The surface this nanobody covered on its target, a GIY-YIG nuclease family protein from Pseudomonadota, centred on a helical stretch where aspartates lay among valines, and extended onto neighbouring strands and loops. All structures and binding effects here were predicted by computation, and none should be taken as an experimental result.

Target sequence: MSSRRESRRAAPACFYILGDPYSRFDACKIGITNRLENRLKTVYCDHNRHDYLPDGFTVFALYMLPNWQQAEELERAVLRYFADHKKWNRSLGWLALKPGMVDVSIDVIADYLGLAWAQVDFPYARWHGTGHVAAWRQAGVPG

Starting nanobody (VHH), numbered sequentially rather than by an antibody scheme: EVQLVESGGGLVQAGGSLRLSCVASGIDIRFLKLAWYRQPPGNERDWVATIGLIRTRYADSVKGRFTVSRDNAKNTLYLQMNSLEPEDTATYYCWDNVNEIWGQGTLVTVSS

Folding the sequences together gives this model.
């Protein structure tokens, strides 16, 4: 029988790209999670958020992956692909470029790796904070 | 300066076809993620289709009727709309996800 950890890792996960709400900075935060709302709260309180996204953030893009392992594989590949844009303060997933530059690369990177993915598309091209959990659940984002 | 300019909108009867163009200037569309959105009268802007570097995706309401493509030589994004319905009446916008830029829009009116 699978463990609780094994069950969580078999469930869908998401890859997220966070950006400045006003598109002013060459900065974005990427990461993966199977608990998106909790993860976003953690990122909001992160000290790097004050330096790189001082006015908070919007969810620029969301990608659903079938399980945690594939989400990890995508995250690792994206970080390797953009290695020259990492913020060297040891915080993974903070990149010195606009979120759209990462977003445009996802289908190429995931295709190269043979990953299954679906982008969450809904009327909010750039999603902002309130009421968002319900919209994410309608789109299948775990939560 | 990066600009997107839509054209090709107009009045068309239901069941008809129309081809929209979005001409980009100041950027090379070969490496962009581009999308079409539409705003029906009195409503919010709705996603229609996206063309990425590898994959093209469509809203369920337009699958099988609409085709997005790009012509790199003309630096132009196209939206071919077939089997048009009155519900397709909207202002159509192109969107450059990388530079976060909208075009001005082109109006499509589908009459019964």
């Amino acid at each position: 029988m699978s463990s609780r950890r094994e069950s969580r890792r078999a469930a869908p996960a998401c890859f997220y790209i966070l950006g400045d709400p006003y598109s002013r900075f060459d900065a974005c935060k990427i990461g993966i999670t199977n608990r998106l709302e909790n993860r976003l709260k953690t990122v909001y309180c992160d000290h790097n958020r004050h330096d790189y996204l001082p006015d908070g953030f919007t969810v620029f893009a969301l990608y659903m992956l079938p399980n945690w392992q594939q989400a990890e594989e995508l995250e690792r590949a994206v970080l390797r692909y953009f290695a020259d844009h990492k913020k060297w303060n040891r915080s993974l997933g903070w990149l010195a470029l606009k979120p759209g530059m990462v977003d445009v690369s996802i289908d190429v990177i995931a295709d190269y790796l043979g990953l299954a993915w679906a982008q969450v598309d809904f009327p909010y091209a750039r999603w902002h904070g309130t009421g968002h959990v319900a919209a994410w659940r309608q789109a299948g984002v775990p939560g | 300066e990066v600009q997107l300019v839509e054209s090709g909108g107009g009045l068309v009867q239901a069941g008809g076809s129309l081809r929209l163009s979005c001409v980009a200037s100041g950027i090379d569309i070969r490496f962009l993620k581009l999308a079409w959105y539409r705003q029906p009268p009195g409503n919010e802007r709705d996603w229609v289709a996206t063309i990425g570097l590898i994959r093209t995706r469509y809203a369920d309401s337009v699958k099988g009727r609409f085709t997005v493509s790009r012509d790199n030589a003309k630096n132009t994004l196209y939206l071919q709309m077939n089997s048009l319905e009155p519900e397709d009446t909207a202002t159509y916008y192109c969107w450059d996800n990388v530079n976060e830029i909208w075009g001005q829009g082109t109006l499509v009116t589908v009459s019964s």

Each mutant was built on, and compared with, the best design so far, called the reference.

The first replacement was I54V in CDR2. Binder Ile54 rested against target Asp107, Val108 and Asp111, with its backbone hydrogen-bonded to Asp107. Compared with the reference, I54V produced looser predicted binding. The mutant could not be placed reliably on the target, so the contacts did not explain the loss.

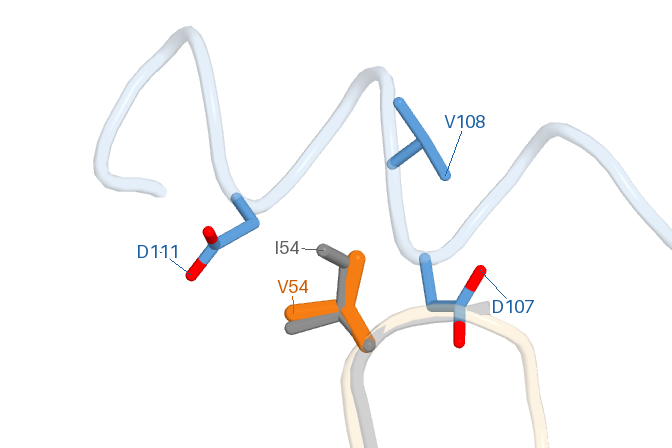
I54V beside Asp107, Val108 and Asp111, with the old side chain gray, the new one orange and target residues blue. Each close-up shows one of several predicted models, with close polar atoms joined by dashes; only those that persist from model to model count as bonds in the text.

The next mutant combined I29V, I54V and R55S. Binder Ile29 in CDR1 had no consistent target contact, while Arg55 in CDR2 lay against target Trp117 and, like Ile54, bonded to Asp107 through its backbone. Swapping these in left a much weaker predicted binder. No dependable pose emerged, and the loss could not be assigned to any one replacement.

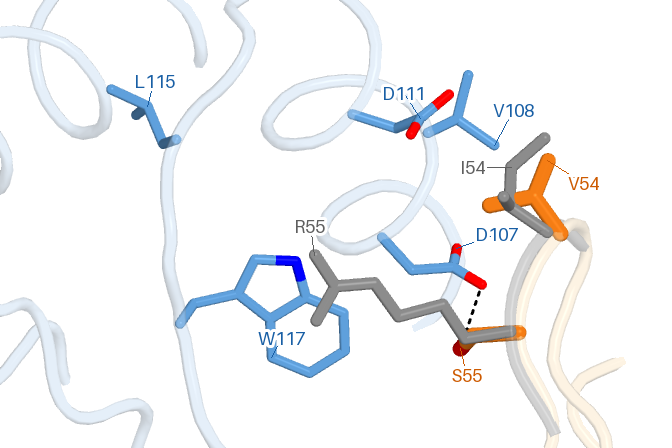
I54V and R55S near target Asp107, Val108, Asp111 and Trp117.

K33R changed CDR1, where binder Lys33 formed a salt bridge with target Asp103, hydrogen-bonded to Tyr63 and Gln119, and packed against Asp103 and Val104. Carrying K33R, the binder formed a far weaker modelled interaction than the reference. Its placement was uncertain, but since arginine kept the charge, the site probably suited lysine's compact ammonium group better than a broad guanidinium.

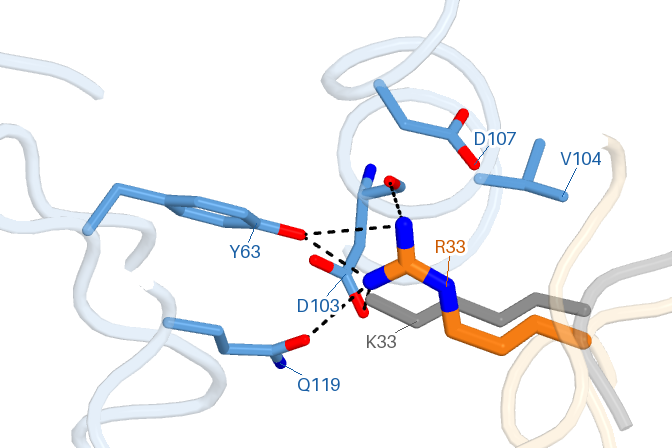
K33R among target Tyr63, Asp103, Val104 and Gln119.

N97G removed a CDR3 side chain that touched target Phe60 and hydrogen-bonded to Asp103. This mutant was predicted to perform better than the reference, and took its place. Gly97 only grazed target Phe60 and Gly100, so new contacts did not account for the gain. Glycine may have relieved crowding or allowed a more comfortable loop conformation.

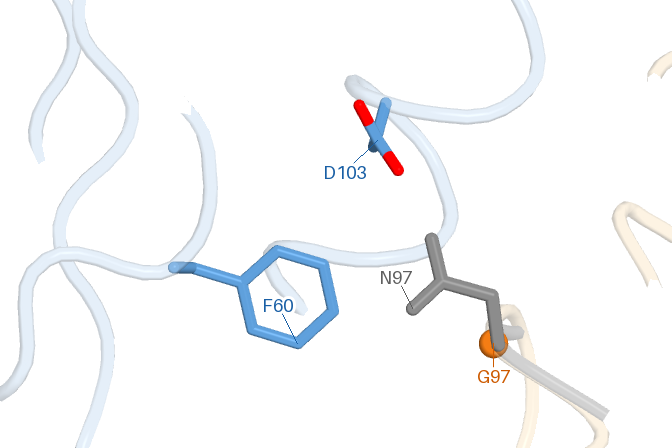
N97G beside target Phe60 and Asp103.

On that background came K33Q, I54S and V98Q, altering the lysine paired with target Asp103, the isoleucine against Val108, and a CDR3 valine resting on Val104. Predicted binding came out far weaker than for the reference, with no trustworthy pose. Losing either the charge or the hydrophobic packing could have been responsible.

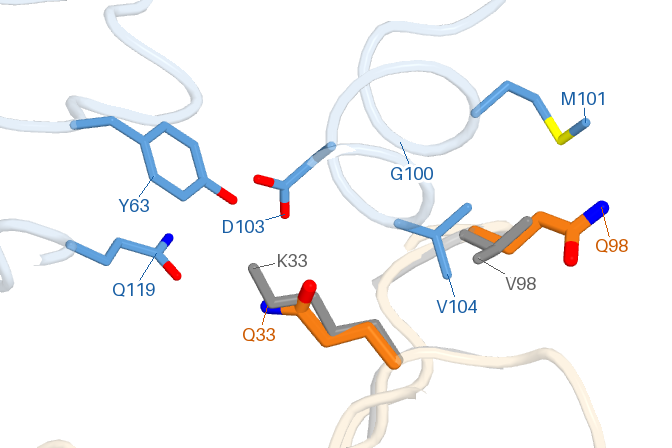
K33Q and V98Q laid onto the reference pose, near target Tyr63, Asp103, Val104 and Gln119.

Another mutant joined D28N to I54V and R55S. Binder Asp28 in CDR1 made no lasting contact, Ile54 sat on the target helix, and Arg55 now both touched target Trp117 and hydrogen-bonded to its backbone. Together the replacements produced tighter predicted binding, and all were carried forward with N97G as the new reference.

Val54 kept the isoleucine's contacts. Ser55 lost the bond to the Trp117 backbone but added packing and a side-chain hydrogen bond to target Asp107, while binder Arg57 gained contact with Trp117. A small hydroxyl plausibly suited that carboxylate, though no replacement was isolated. The same CDR2 pair had fared badly alongside I29V and without N97G, which suggested that its effect depended on context.

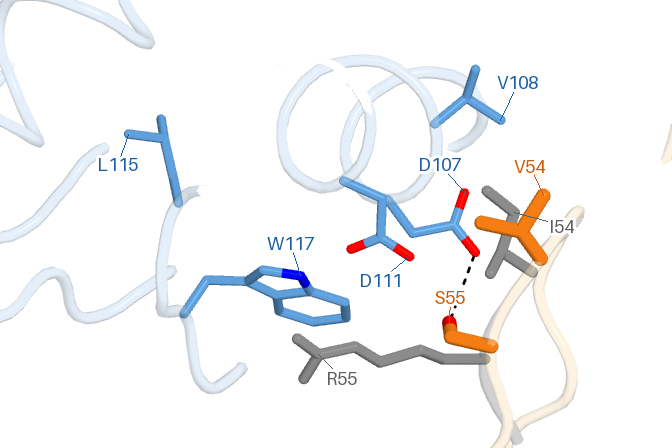
I54V and R55S with target Asp107, Val108, Asp111 and Trp117.

R57N shortened a CDR2 arginine that lay along target Trp117 and Gln119, hydrogen-bonded to Gln119 and formed a salt bridge with Asp121. Swapping it in left the nanobody a far weaker binder in the prediction. No reliable pose was found, but neutral asparagine presumably lacked both the reach and the charge to pair with Asp121.

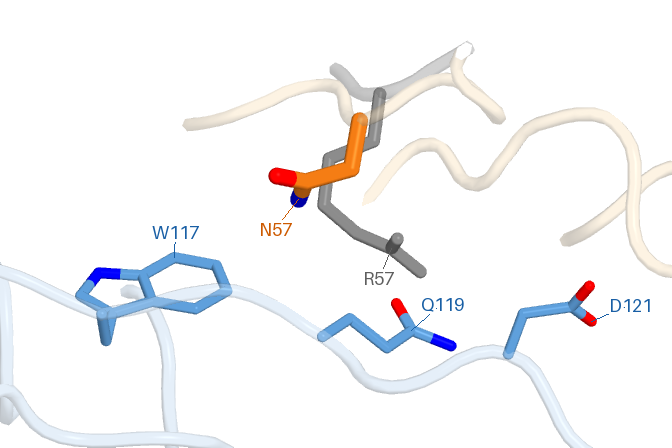
R57N next to target Trp117, Gln119 and Asp121.

V54R put a long cation where binder Val54 touched target Asp107, Val108 and Asp111. With it, the binder formed a far weaker predicted interaction than the reference. Arg54 kept the backbone bond and the Val108 contact but no longer packed against either aspartate, and binder Ser55 also lost its packing on Asp107. Close fit apparently mattered more here than complementary charge.

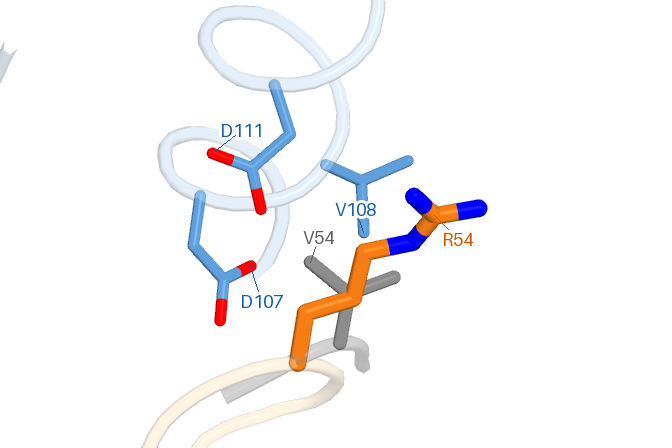
V54R beside target Asp107, Val108 and Asp111.

L32V, K33R and L53F came together. Binder Leu32 in CDR1 only brushed target Val104, Lys33 held the polar network around Asp103, and Leu53 in CDR2 covered Val104 and Val108 while its backbone bonded to Asp107. The mutant performed far worse than the reference in the model and had no well-defined pose. K33R had been damaging alone and may have sufficed, leaving the other replacements hard to judge.

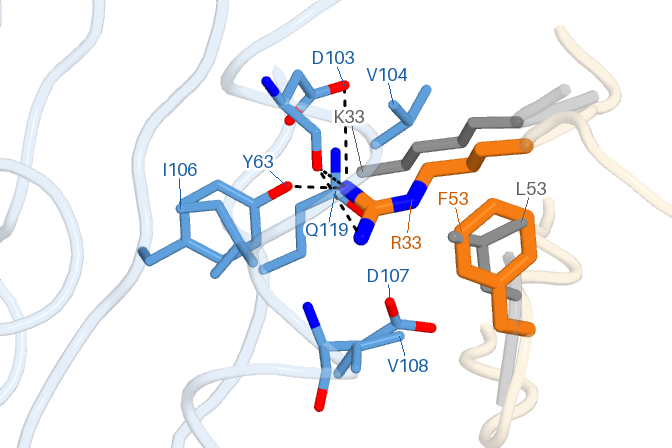
K33R and L53F near target Tyr63, Asp103, Val104, Asp107 and Val108.

L53K exchanged that same leucine, over target Val104 and Val108, for lysine. Computed binding came out far weaker than for the reference. The geometry was unresolved, but a charged amine would probably have been a poor partner for the valines' nonpolar surface.

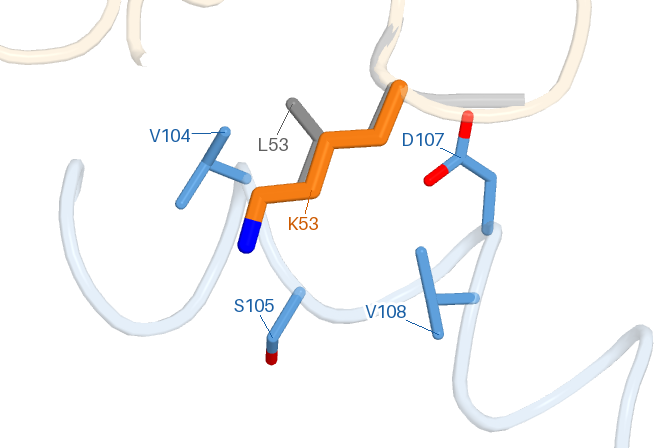
L53K superimposed on the reference pose, with target Val104, Ser105, Asp107 and Val108.

V54K, R57T and E100T altered the binder's valine on the helix, its arginine paired with target Asp121, and Glu100 in CDR3, which hydrogen-bonded to target Ser23 and leaned on Phe60. Relative to the reference, they produced much looser predicted binding and no credible pose. The first two resembled unfavorable single replacements at those positions, so little could be inferred about Glu100.

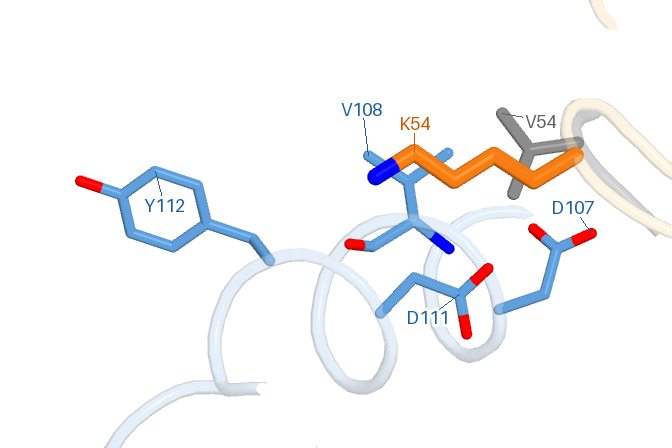
V54K laid onto the reference pose, near target Asp107, Val108, Asp111 and Tyr112.

V54K, S55L and R57F all fell in CDR2, at residues contacting target Val108, Asp107 and Asp121, respectively. Introducing them left a far weaker predicted binder, whose position on the target was unclear. Leucine could not supply serine's hydroxyl, nor phenylalanine the salt bridge, and either loss may have compounded a poor fit of lysine.

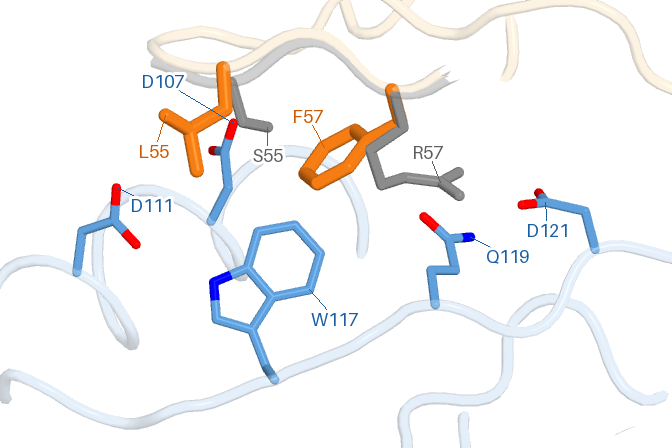
R57F and S55L overlaid on the reference pose, with target Asp107, Trp117, Gln119 and Asp121.

K33R, V54S and G97N changed the lysine at target Asp103 and the valine at Val108, and restored asparagine where glycine skimmed Phe60 and Gly100. Carrying these, the binder formed a far weaker modelled interaction than the reference. Its contacts could not be read reliably, but the result fitted the earlier preferences for binder Lys33 and Gly97.

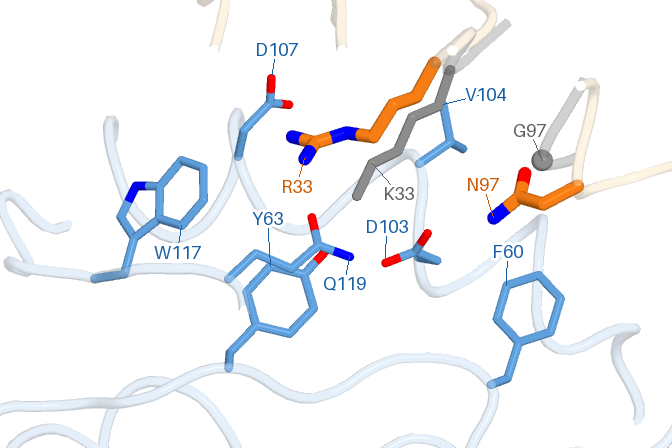
K33R and G97N placed on the reference pose, among target Phe60, Tyr63, Asp103 and Gln119.

L53R replaced the leucine covering target Val104 and Val108. This mutant was predicted to perform far worse than the reference. Arg53 nevertheless kept those contacts and the backbone bond to Asp107, while binder Arg57 picked up target Ala118 and moved its hydrogen bond from the side chain of Gln119 to its backbone. These shifts hardly explained so large a loss. As with lysine, the likely cost was stripping water from a charge against nonpolar residues.

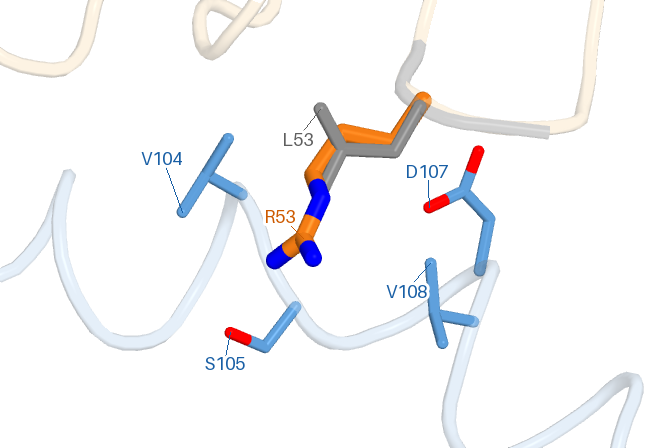
L53R beside target Val104, Ser105, Asp107 and Val108.

K33F put an aromatic ring in place of the lysine that linked target Tyr63, Asp103 and Gln119. Predicted binding came out far weaker than for the reference. There was no convincing pose, probably because phenylalanine could provide neither the salt bridge nor the hydrogen bonds.

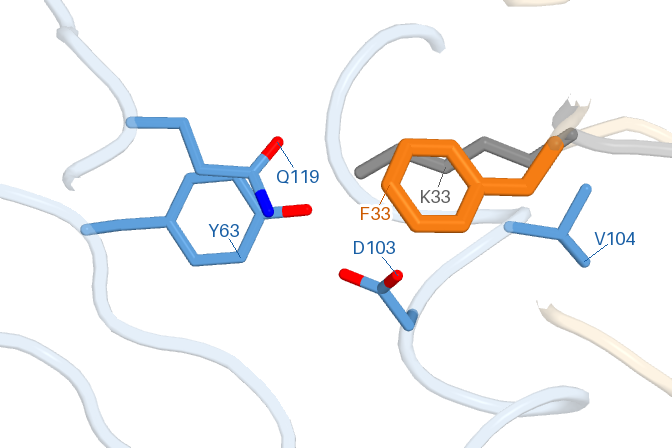
K33F laid onto the reference pose, with target Tyr63, Asp103, Val104 and Gln119.

The best design overall carried D28N, I54V, R55S and N97G. It was predicted to bind far better than the starting nanobody, with moderate confidence in its modelled interface.

Final sequence: EVQLVESGGGLVQAGGSLRLSCVASGINIRFLKLAWYRQPPGNERDWVATIGLVSTRYADSVKGRFTVSRDNAKNTLYLQMNSLEPEDTATYYCWDGVNEIWGQGTLVTVSS

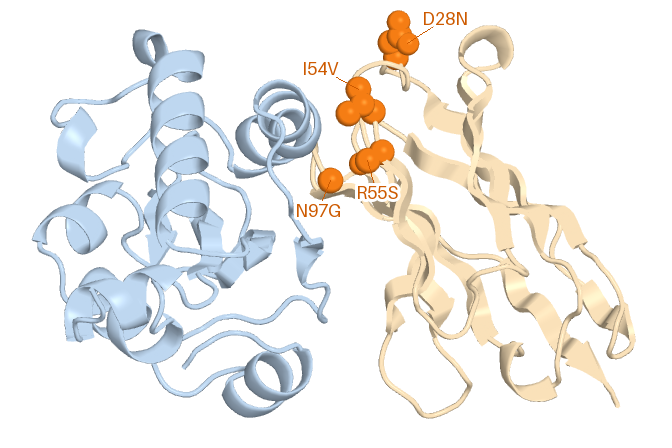
The whole final complex, with the target pale blue, the binder pale orange and side chains that differ from the start as orange spheres.

For this target, the predictions favored positive charge at specific sites: binder Lys33 among target Asp103, Tyr63 and Gln119, and Arg57 reaching Asp121. Along the helix they favored aliphatic side chains, with Leu53 over target Val104 and Val108, Val54 beside it, and the CDR2 backbone bonded to Asp107. Val54 and Ser55, whose hydroxyl also met Asp107, were favored only together with Asn28 on the Gly97 background. In CDR3, glycine was preferred to asparagine at position 97, while Val98 and Glu100 kept contacts that were never tested separately.

The predictions argued against replacing Lys33, even with arginine, against removing the reach and charge of Arg57, and against putting long cations at binder positions 53 or 54, despite the aspartates nearby.